# Side-chain preferences of a minibinder on a cupin domain

The binder covers a surface of β-strands and loops on a cupin type-2 domain-containing protein from Actinomycetota. This surface includes a threonine-rich strand near the target's N-terminus and a C-terminal stretch bearing proline, methionine and tryptophan. All structures and binding outcomes described here are computed, and none has experimental support.

Target sequence: MAVNVVDPKKERTTTTPAGTMTALATPTSGSHQLSTWRVRMEPGSTSPEHRIDRDQVWMPVTGGFEVTVDGRTAEVTTGQAVTIPADSLRRVRTGTAPGEALVCMVPGGHASVPGKDGTMPLPWAE

Starting binder, 73 residues: MELTEEELARRERRRRARRFMKIVRRNPRKARRLLRRLRRNGEPPPDEVVYTVLASEWDRMGFSPEVIAGVFP

Modelled complex:
Amino acid sequence: MAVNVVDPKKERTTTTPAGTMTALATPTSGSHQLSTWRVRMEPGSTSPEHRIDRDQVWMPVTGGFEVTVDGRTAEVTTGQAVTIPADSLRRVRTGTAPGEALVCMVPGGHASVPGKDGTMPLPWAE
Amino acid sequence: MELTEEELARRERRRRARRFMKIVRRNPRKARRLLRRLRRNGEPPPDEVVYTVLASEWDRMGFSPEVIAGVFP
Repeated sequence: MAVNVVDPKKERTTTTPAGTMTALATPTSGSHQLSTWRVRMEPGSTSPEHRIDRDQVWMPVTGGFEVTVDGRTAEVTTGQAVTIPADSLRRVRTGTAPGEALVCMVPGGHASVPGKDGTMPLPWAE
Repeated sequence: MELTEEELARRERRRRARRFMKIVRRNPRKARRLLRRLRRNGEPPPDEVVYTVLASEWDRMGFSPEVIAGVFP
């Protein structure tokens, strides 16, 4: 069995108004205990305030991000990593420069928002 | 009165979210049928198709366009 090297693919890339997510090693490509993807956020972008029921580790490769976790804000930039704990209320922003990060998470994470029932899976993590 | 840079950016984000939701709302039944067909045939569906189906379900549940169109990275 060959070593499976995953290339980024247009079919595994999701672009929303807030960012672009490209799946890398995920269960679909043979990584059953870890999901990884690349996220790019243009300058002045922000995620919604939301929760995810798995830890995520963010590792910037270009620029940096402002990460807010349960009301506390930190900057993370190239060469650093930040853990966003499961079930924390989080928001990720870029400043005046674009940001790119590698993200990893245990598969099966779902997002939710305050005040609404129901959850949303993350397709780029599957 | 002129809008600040922040106000202009907020307007643009809302505009983009509304455009995204127009696409999601256009043919959710067609997207769902396509997804079922691809899965039945053993073909991996494009992530955009999967996301469109999920986004349409959350739209019906009352989530705002800005939430649905946002990034849940």

Binder helix 1 lies against target Pro17 and Thr46, helix 3 spans the threonine-rich strand and the C-terminal stretch, and helix 4 leads into a tail that reaches target Met21 and His50. Mutations always refer to the binder. Each variant is built from and compared with the reference, the best design up to that point.

## Helix 3 and the following loop

The predicted verdict on D47Y+W58G+F63D is an impaired binder. In the starting design, binder Asp47 forms a salt bridge with target Arg12, binder Trp58 rests on target Met120 and Pro121, and binder Phe63 meets target Val113 and Lys116. The variant cannot be placed reliably on the target. Losing a charge pair and two aromatic side chains could account for this, but their separate effects are unresolved.

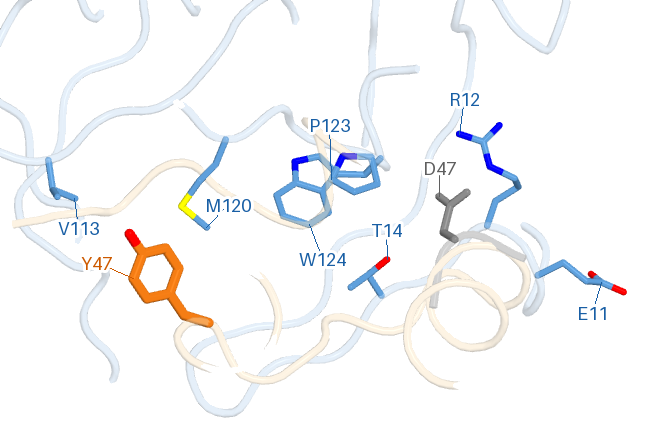
D47Y is laid onto the earlier pose near target Glu11, Arg12 and Pro123, with the old side chain gray, the new one orange and target residues blue. These views use one predicted model apiece and draw its polar contacts as dashes; the text goes by what most predictions agree on, which may be fewer bonds.

Y51F raises predicted affinity, and the variant becomes the reference. Like the tyrosine before it, binder Phe51 contacts target Thr14, Thr16, Pro123 and Trp124, while binder Phe20 gains a contact with target Thr16. Only a hydroxyl is removed. Burying a hydroxyl without a good hydrogen-bond partner is costly, which may be why the plain ring suits this site.

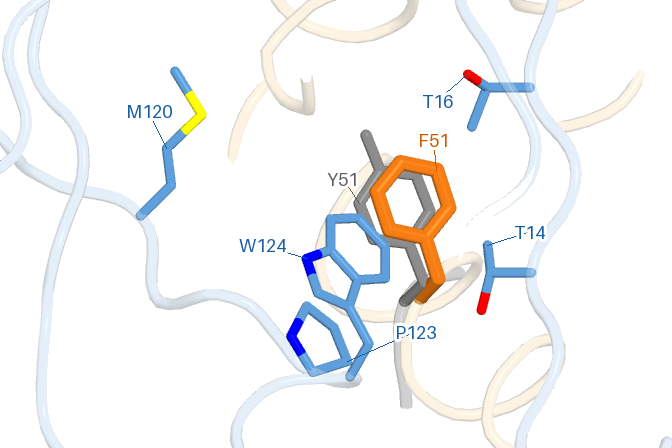
Y51F is shown among target Thr14, Thr16, Pro123 and Trp124.

## Helix 1 at the Pro17 loop of the target

The F20W variant is expected to lose much of its affinity for the target. Binder Phe20 lies against target Thr16 and Pro17, whereas the tryptophan variant has no dependable pose. The larger indole may be hard to accommodate in this particular reference, although the contacts do not establish a cause.

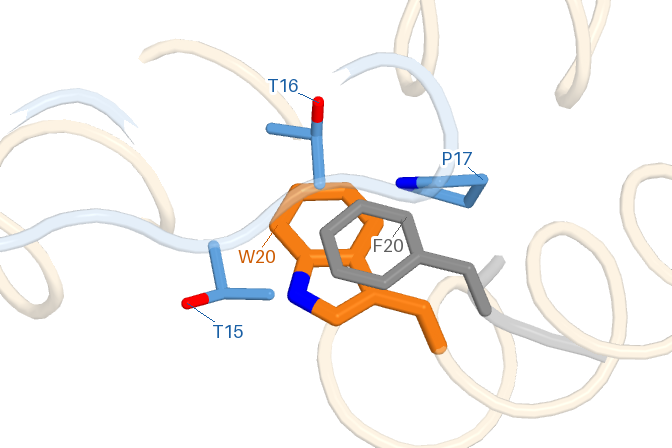
F20W is shown beside target Thr15, Thr16 and Pro17.

By the model's reckoning, F20I gives a far weaker binder than the reference, and its placement is uncertain. Isoleucine keeps binder position 20 hydrophobic but replaces a flat ring with a branched chain. Aromatic faces stack well on proline, so hydrophobicity alone may be insufficient opposite target Pro17.

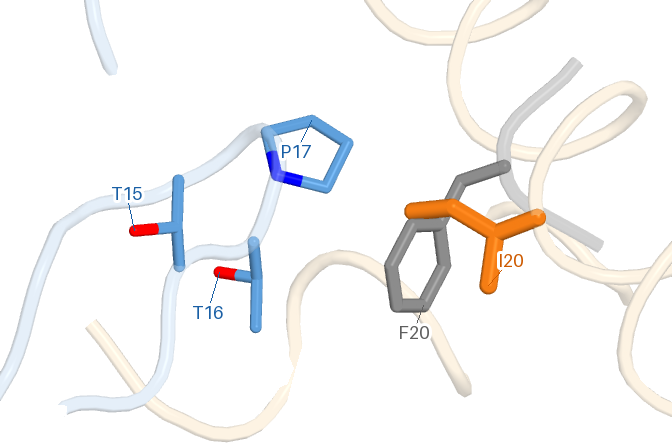
F20I is shown next to target Thr16 and Pro17.

## Contacts around the target's C-terminal stretch

For F63M, the computed verdict is a severely impaired binder. In the reference, binder Phe63 extends from the loop after helix 3 to target Val113, Lys116 and Met120. No reliable complex emerges with methionine, suggesting that a flexible chain replaces the broad, rigid ring poorly.

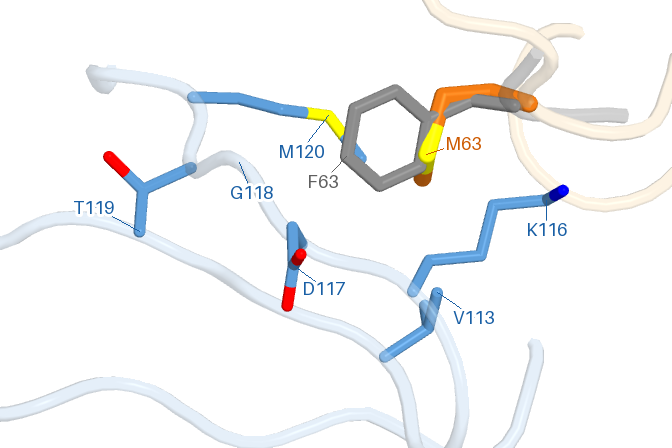
F63M is superimposed on the earlier pose near target Val113, Lys116 and Met120.

F51R+L54G+F72M sharply lowers predicted affinity and leaves the binding mode undefined. It puts a charge where binder Phe51 meets the target threonines and Trp124, removes the Leu54 side chain that touches target Pro121 and Pro123, and takes the Phe72 ring away from target Met21 and Trp124. Any of these could be harmful, and the combination does not distinguish them.

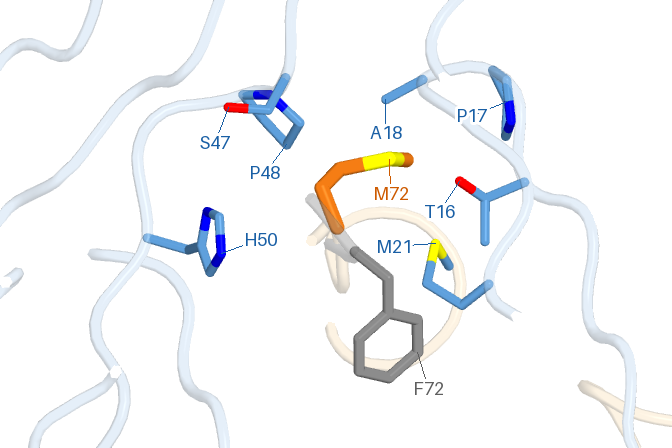
F72M is shown with target Thr16, Met21, Pro48 and His50.

The L54R variant is predicted to lose a great deal of affinity, and no trustworthy pose is obtained. Binder Leu54 projects from helix 3 onto target Pro121 and Pro123. Their nonpolar rings offer no counter-charge to arginine, which probably makes it costly to bury here.

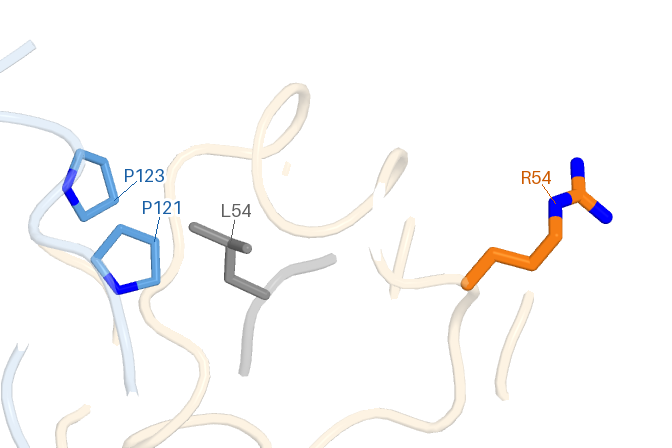
L54R is laid onto the earlier pose beside target Pro121 and Pro123.

As modelled, the F72N variant binds much more weakly than the reference. Phe72, in the binder's tail, sits against target Met21 and Trp124. The small polar amide of asparagine is probably a poor match for these hydrophobic partners, consistent with the variant's uncertain placement.

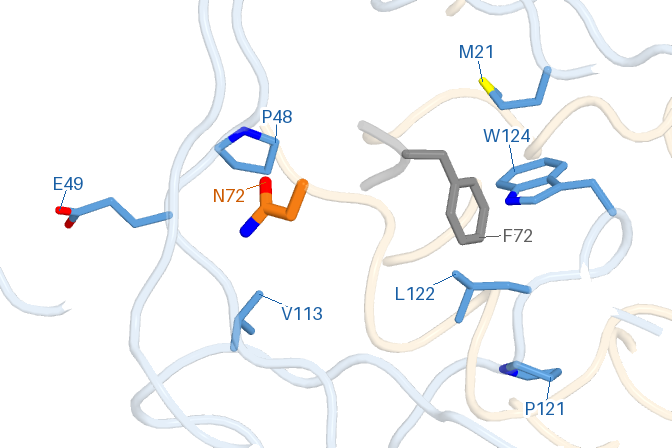
F72N is overlaid on the earlier pose near target Met21, Leu122 and Trp124.

The prediction for E66V is a strongly impaired binder with no settled pose. Binder Glu66, in helix 4, has no persistent target contact, so the contacts do not explain the result. An indirect effect is possible, since β-branched valine favors helices less than glutamate does.

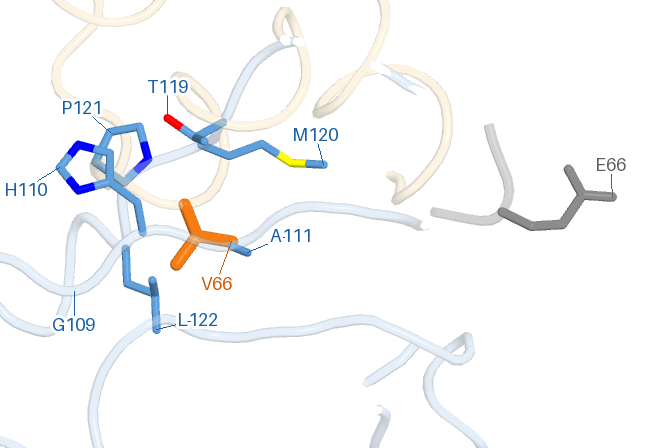
E66V is placed on the earlier pose with target Ala111, Met120 and Leu122.

F20I+F51T+L54W greatly reduces computed affinity, and the complex is poorly defined. The binder loses the Phe20 ring at target Pro17 and the Phe51 ring at target Thr14 and Trp124, while a bulky indole replaces the leucine facing target Pro121 and Pro123. F20I is already very damaging alone, so little can be concluded about the other two mutations.

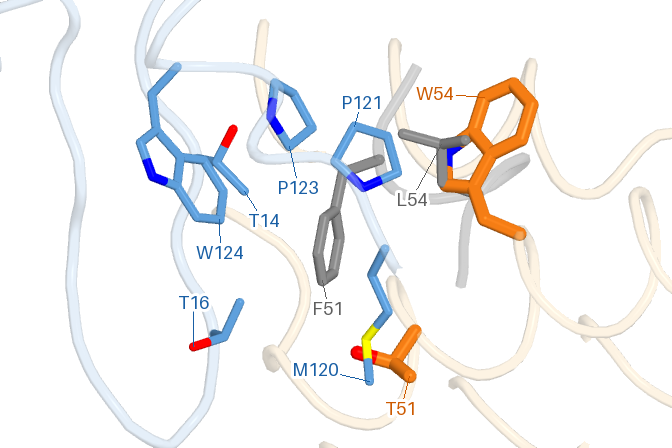
F51T+L54W is laid onto the earlier pose near target Thr14, Pro121, Pro123 and Trp124.

The R16H+A17S+L54K variant is expected to suffer a large loss of affinity. In the reference, binder Arg16 leans on target Pro17, which binder Ala17 only grazes. The variant yields no credible pose. Lysine at binder position 54 would bring a charge to target Pro121 and Pro123, as L54R does, but the two helix 1 mutations may also contribute.

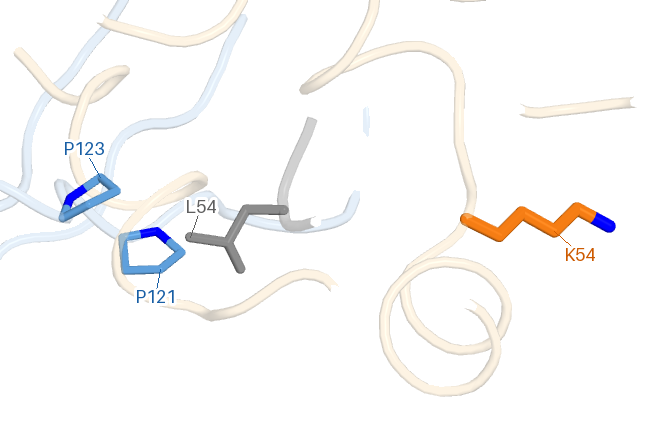
L54K is superimposed on the earlier pose beside target Pro121 and Pro123.

## The threonine-rich strand

By the model's reckoning, E48M gives a far stronger binder, and it joins Y51F in the reference. Binder Glu48, in helix 3, only brushes target Thr13 and Thr14, whereas Met48 settles against Thr14. Methionine can plausibly cover the threonine's methyl group without the cost of stripping water from a carboxylate. Elsewhere, binder Val71 gains contact with target Trp124 and binder Pro73 with target Met21, while binder Phe51 loses target Pro123, so the benefit may not be purely local.

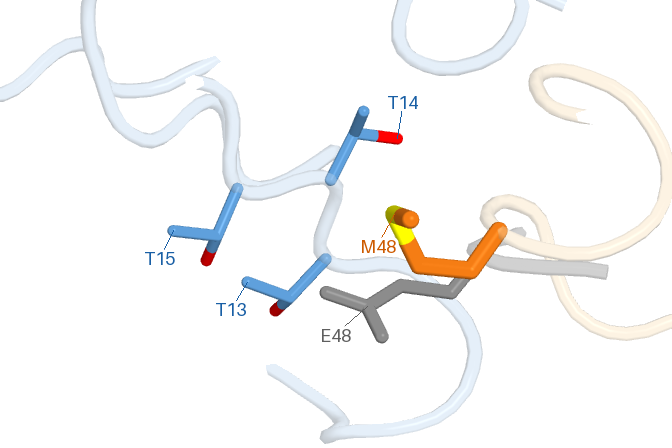
E48M is shown alongside target Thr13, Thr14 and Thr15.

## The binder's tail and helical faces

For P73I, the predicted verdict is a roughly equivalent binder, and the reference keeps proline. Binder Pro73 touches target Met21, Val39 and Trp58 and makes a backbone hydrogen bond to target Gln56. Ile73 retains the target's Met21 and Trp58, exchanges Val39 for Ala18, Met41, Ser47 and Val92, and bonds to Arg90 instead. Nearby, binder Val71 moves from target Trp124 to His50, while binder Phe72 leaves target Pro48 and His50 for Trp124. These gains and losses appear to cancel.

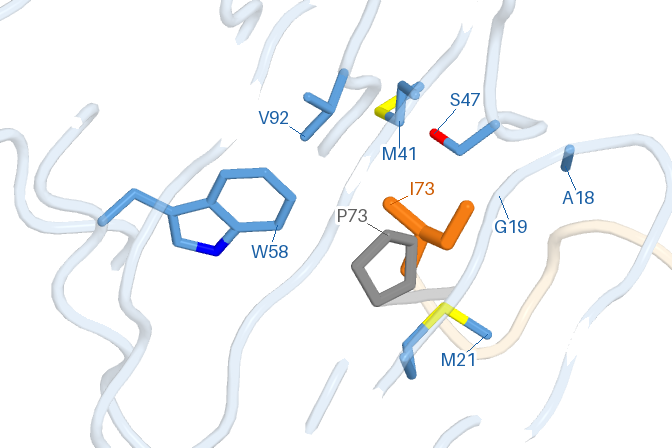
P73I is shown among target Ala18, Met21, Met41, Trp58 and Val92.

W58D lowers predicted affinity steeply, leaving no reliable pose. The binder's Trp58, in helix 3, covers target Met120, a favorable pairing of an aromatic ring with a sulfur-containing chain. Aspartate is short and charged and probably cannot supply that packing.

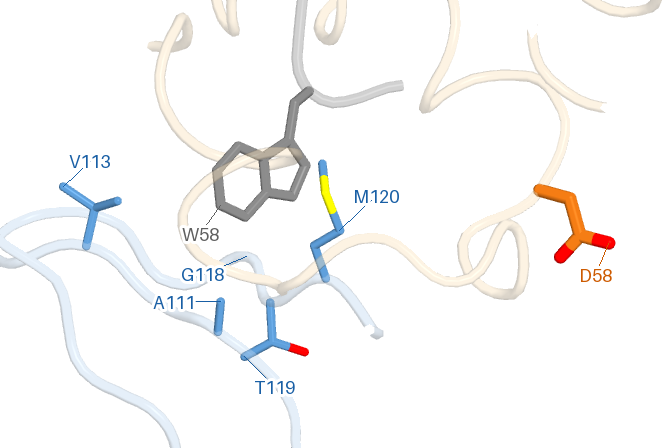
Binder mutation W58D is overlaid on the earlier pose near target Val113, Thr119 and Met120.

The F20E+M48G+L54I variant is predicted to lose affinity heavily, and its position on the target is unresolved. It sets a charge opposite target Thr16 and Pro17, removes the methionine lying on target Thr14, and changes the branching of the side chain facing target Pro121 and Pro123. Glycine may also loosen helix 3. The loss cannot be assigned to any one mutation.

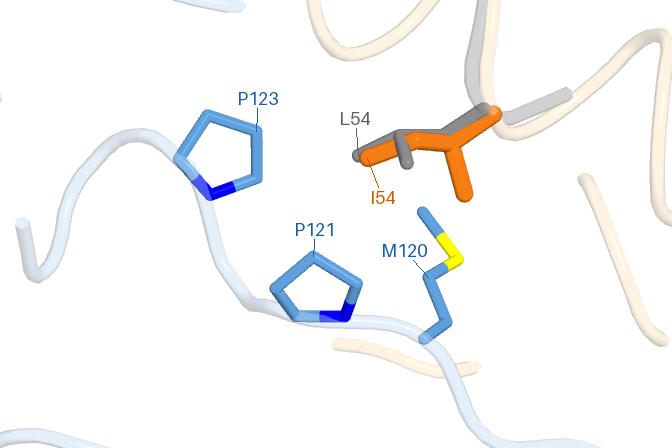
L54I is shown with target Met120, Pro121 and Pro123.

In the model, D47F produces a much weaker binder than the reference, with no well-defined complex. Binder Asp47 forms a backbone-to-backbone hydrogen bond with target Glu11 and lies against target Arg12 in a salt bridge. Phenylalanine could in principle keep the backbone bond, so the missing charge or added bulk is the likelier cause.

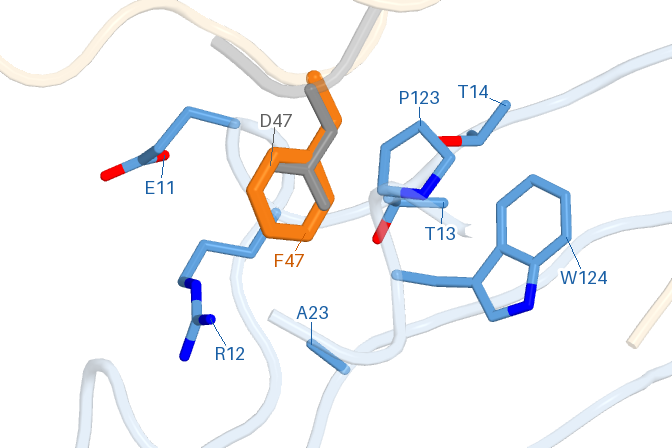
D47F is shown near target Glu11, Arg12 and Pro123.

The computed verdict on F20W+M61R+P73L is an improved binder, and all three mutations enter the reference. Binder Trp20 keeps the contacts with target Thr16 and Pro17. Binder Arg61 lacks the backbone hydrogen bond that Met61 makes to target Lys116 and only skims target Gly118. Binder Leu73 trades the proline's partners for target Ala18, Met41 and Ser47, with backbone hydrogen bonds to target His50 and Arg90.

Binder Arg13 also gains a hydrogen bond to the backbone of target Gly44, binder Val71 leaves target Trp124 to bond with His50, and binder Phe72 loses target Pro48 and His50. The rearranged tail may help, but a similar shift with P73I brings no clear gain, and no mutation can be credited individually. F20W is very damaging alone in an earlier reference, so its effect appears to depend on context.

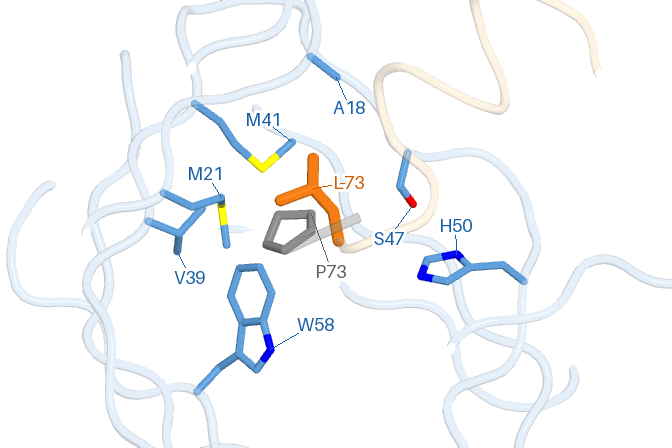
P73L is shown among target Ala18, Met41, Ser47 and His50.

G70I causes a large drop in predicted affinity and is not retained. Binder Gly70, in helix 4, lies just within reach of target Ala18, Ser47, Pro48 and His50. The variant has no convincing pose, possibly because isoleucine crowds these residues or restricts the backbone as it enters the tail.

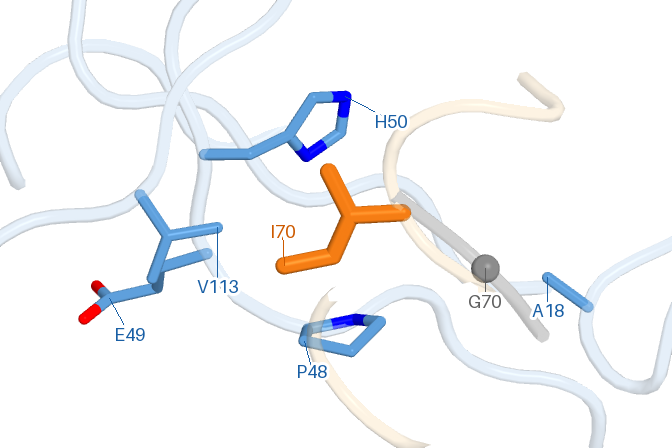
G70I is laid onto the earlier pose near target Ala18, Pro48 and His50.

## The interface as a whole

The best design carries F20W+M61R+P73L in addition to E48M and Y51F. It has a confidently modelled interface and is predicted to bind far better than the starting design.

Best design: MELTEEELARRERRRRARRWMKIVRRNPRKARRLLRRLRRNGEPPPDMVVFTVLASEWDRRGFSPEVIAGVFL

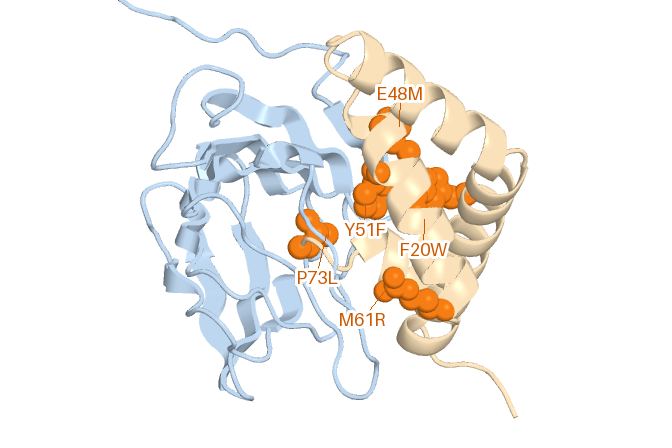
The whole complex is shown with the target pale blue, the binder pale orange and the side chains that differ from the start as orange spheres.

The predictions favor a largely hydrophobic face on binder helix 3, with Asp47 pairing with target Arg12 at one end. Methionine is preferred to glutamate at binder position 48, against target Thr14, and phenylalanine to tyrosine at position 51, between the target's threonines and Trp124. Binder Leu54 suits target Pro121 and Pro123, and binder Trp58 suits target Met120.

Beyond that helix, they favor aromatic rings at binder position 20 against target Pro17, at 63 against target Val113 and Lys116, and at 72 against target Met21 and Trp124. Tryptophan at position 20 is supported only in combination with other mutations, while position 73 accepts proline or a branched aliphatic side chain. The predictions argue against placing charged or small polar residues at the binder's hydrophobic contacts, exchanging its rings for aliphatic chains, removing the Asp47 carboxylate, and introducing β-branched residues at Glu66 or Gly70, even though those two make little direct contact with the target.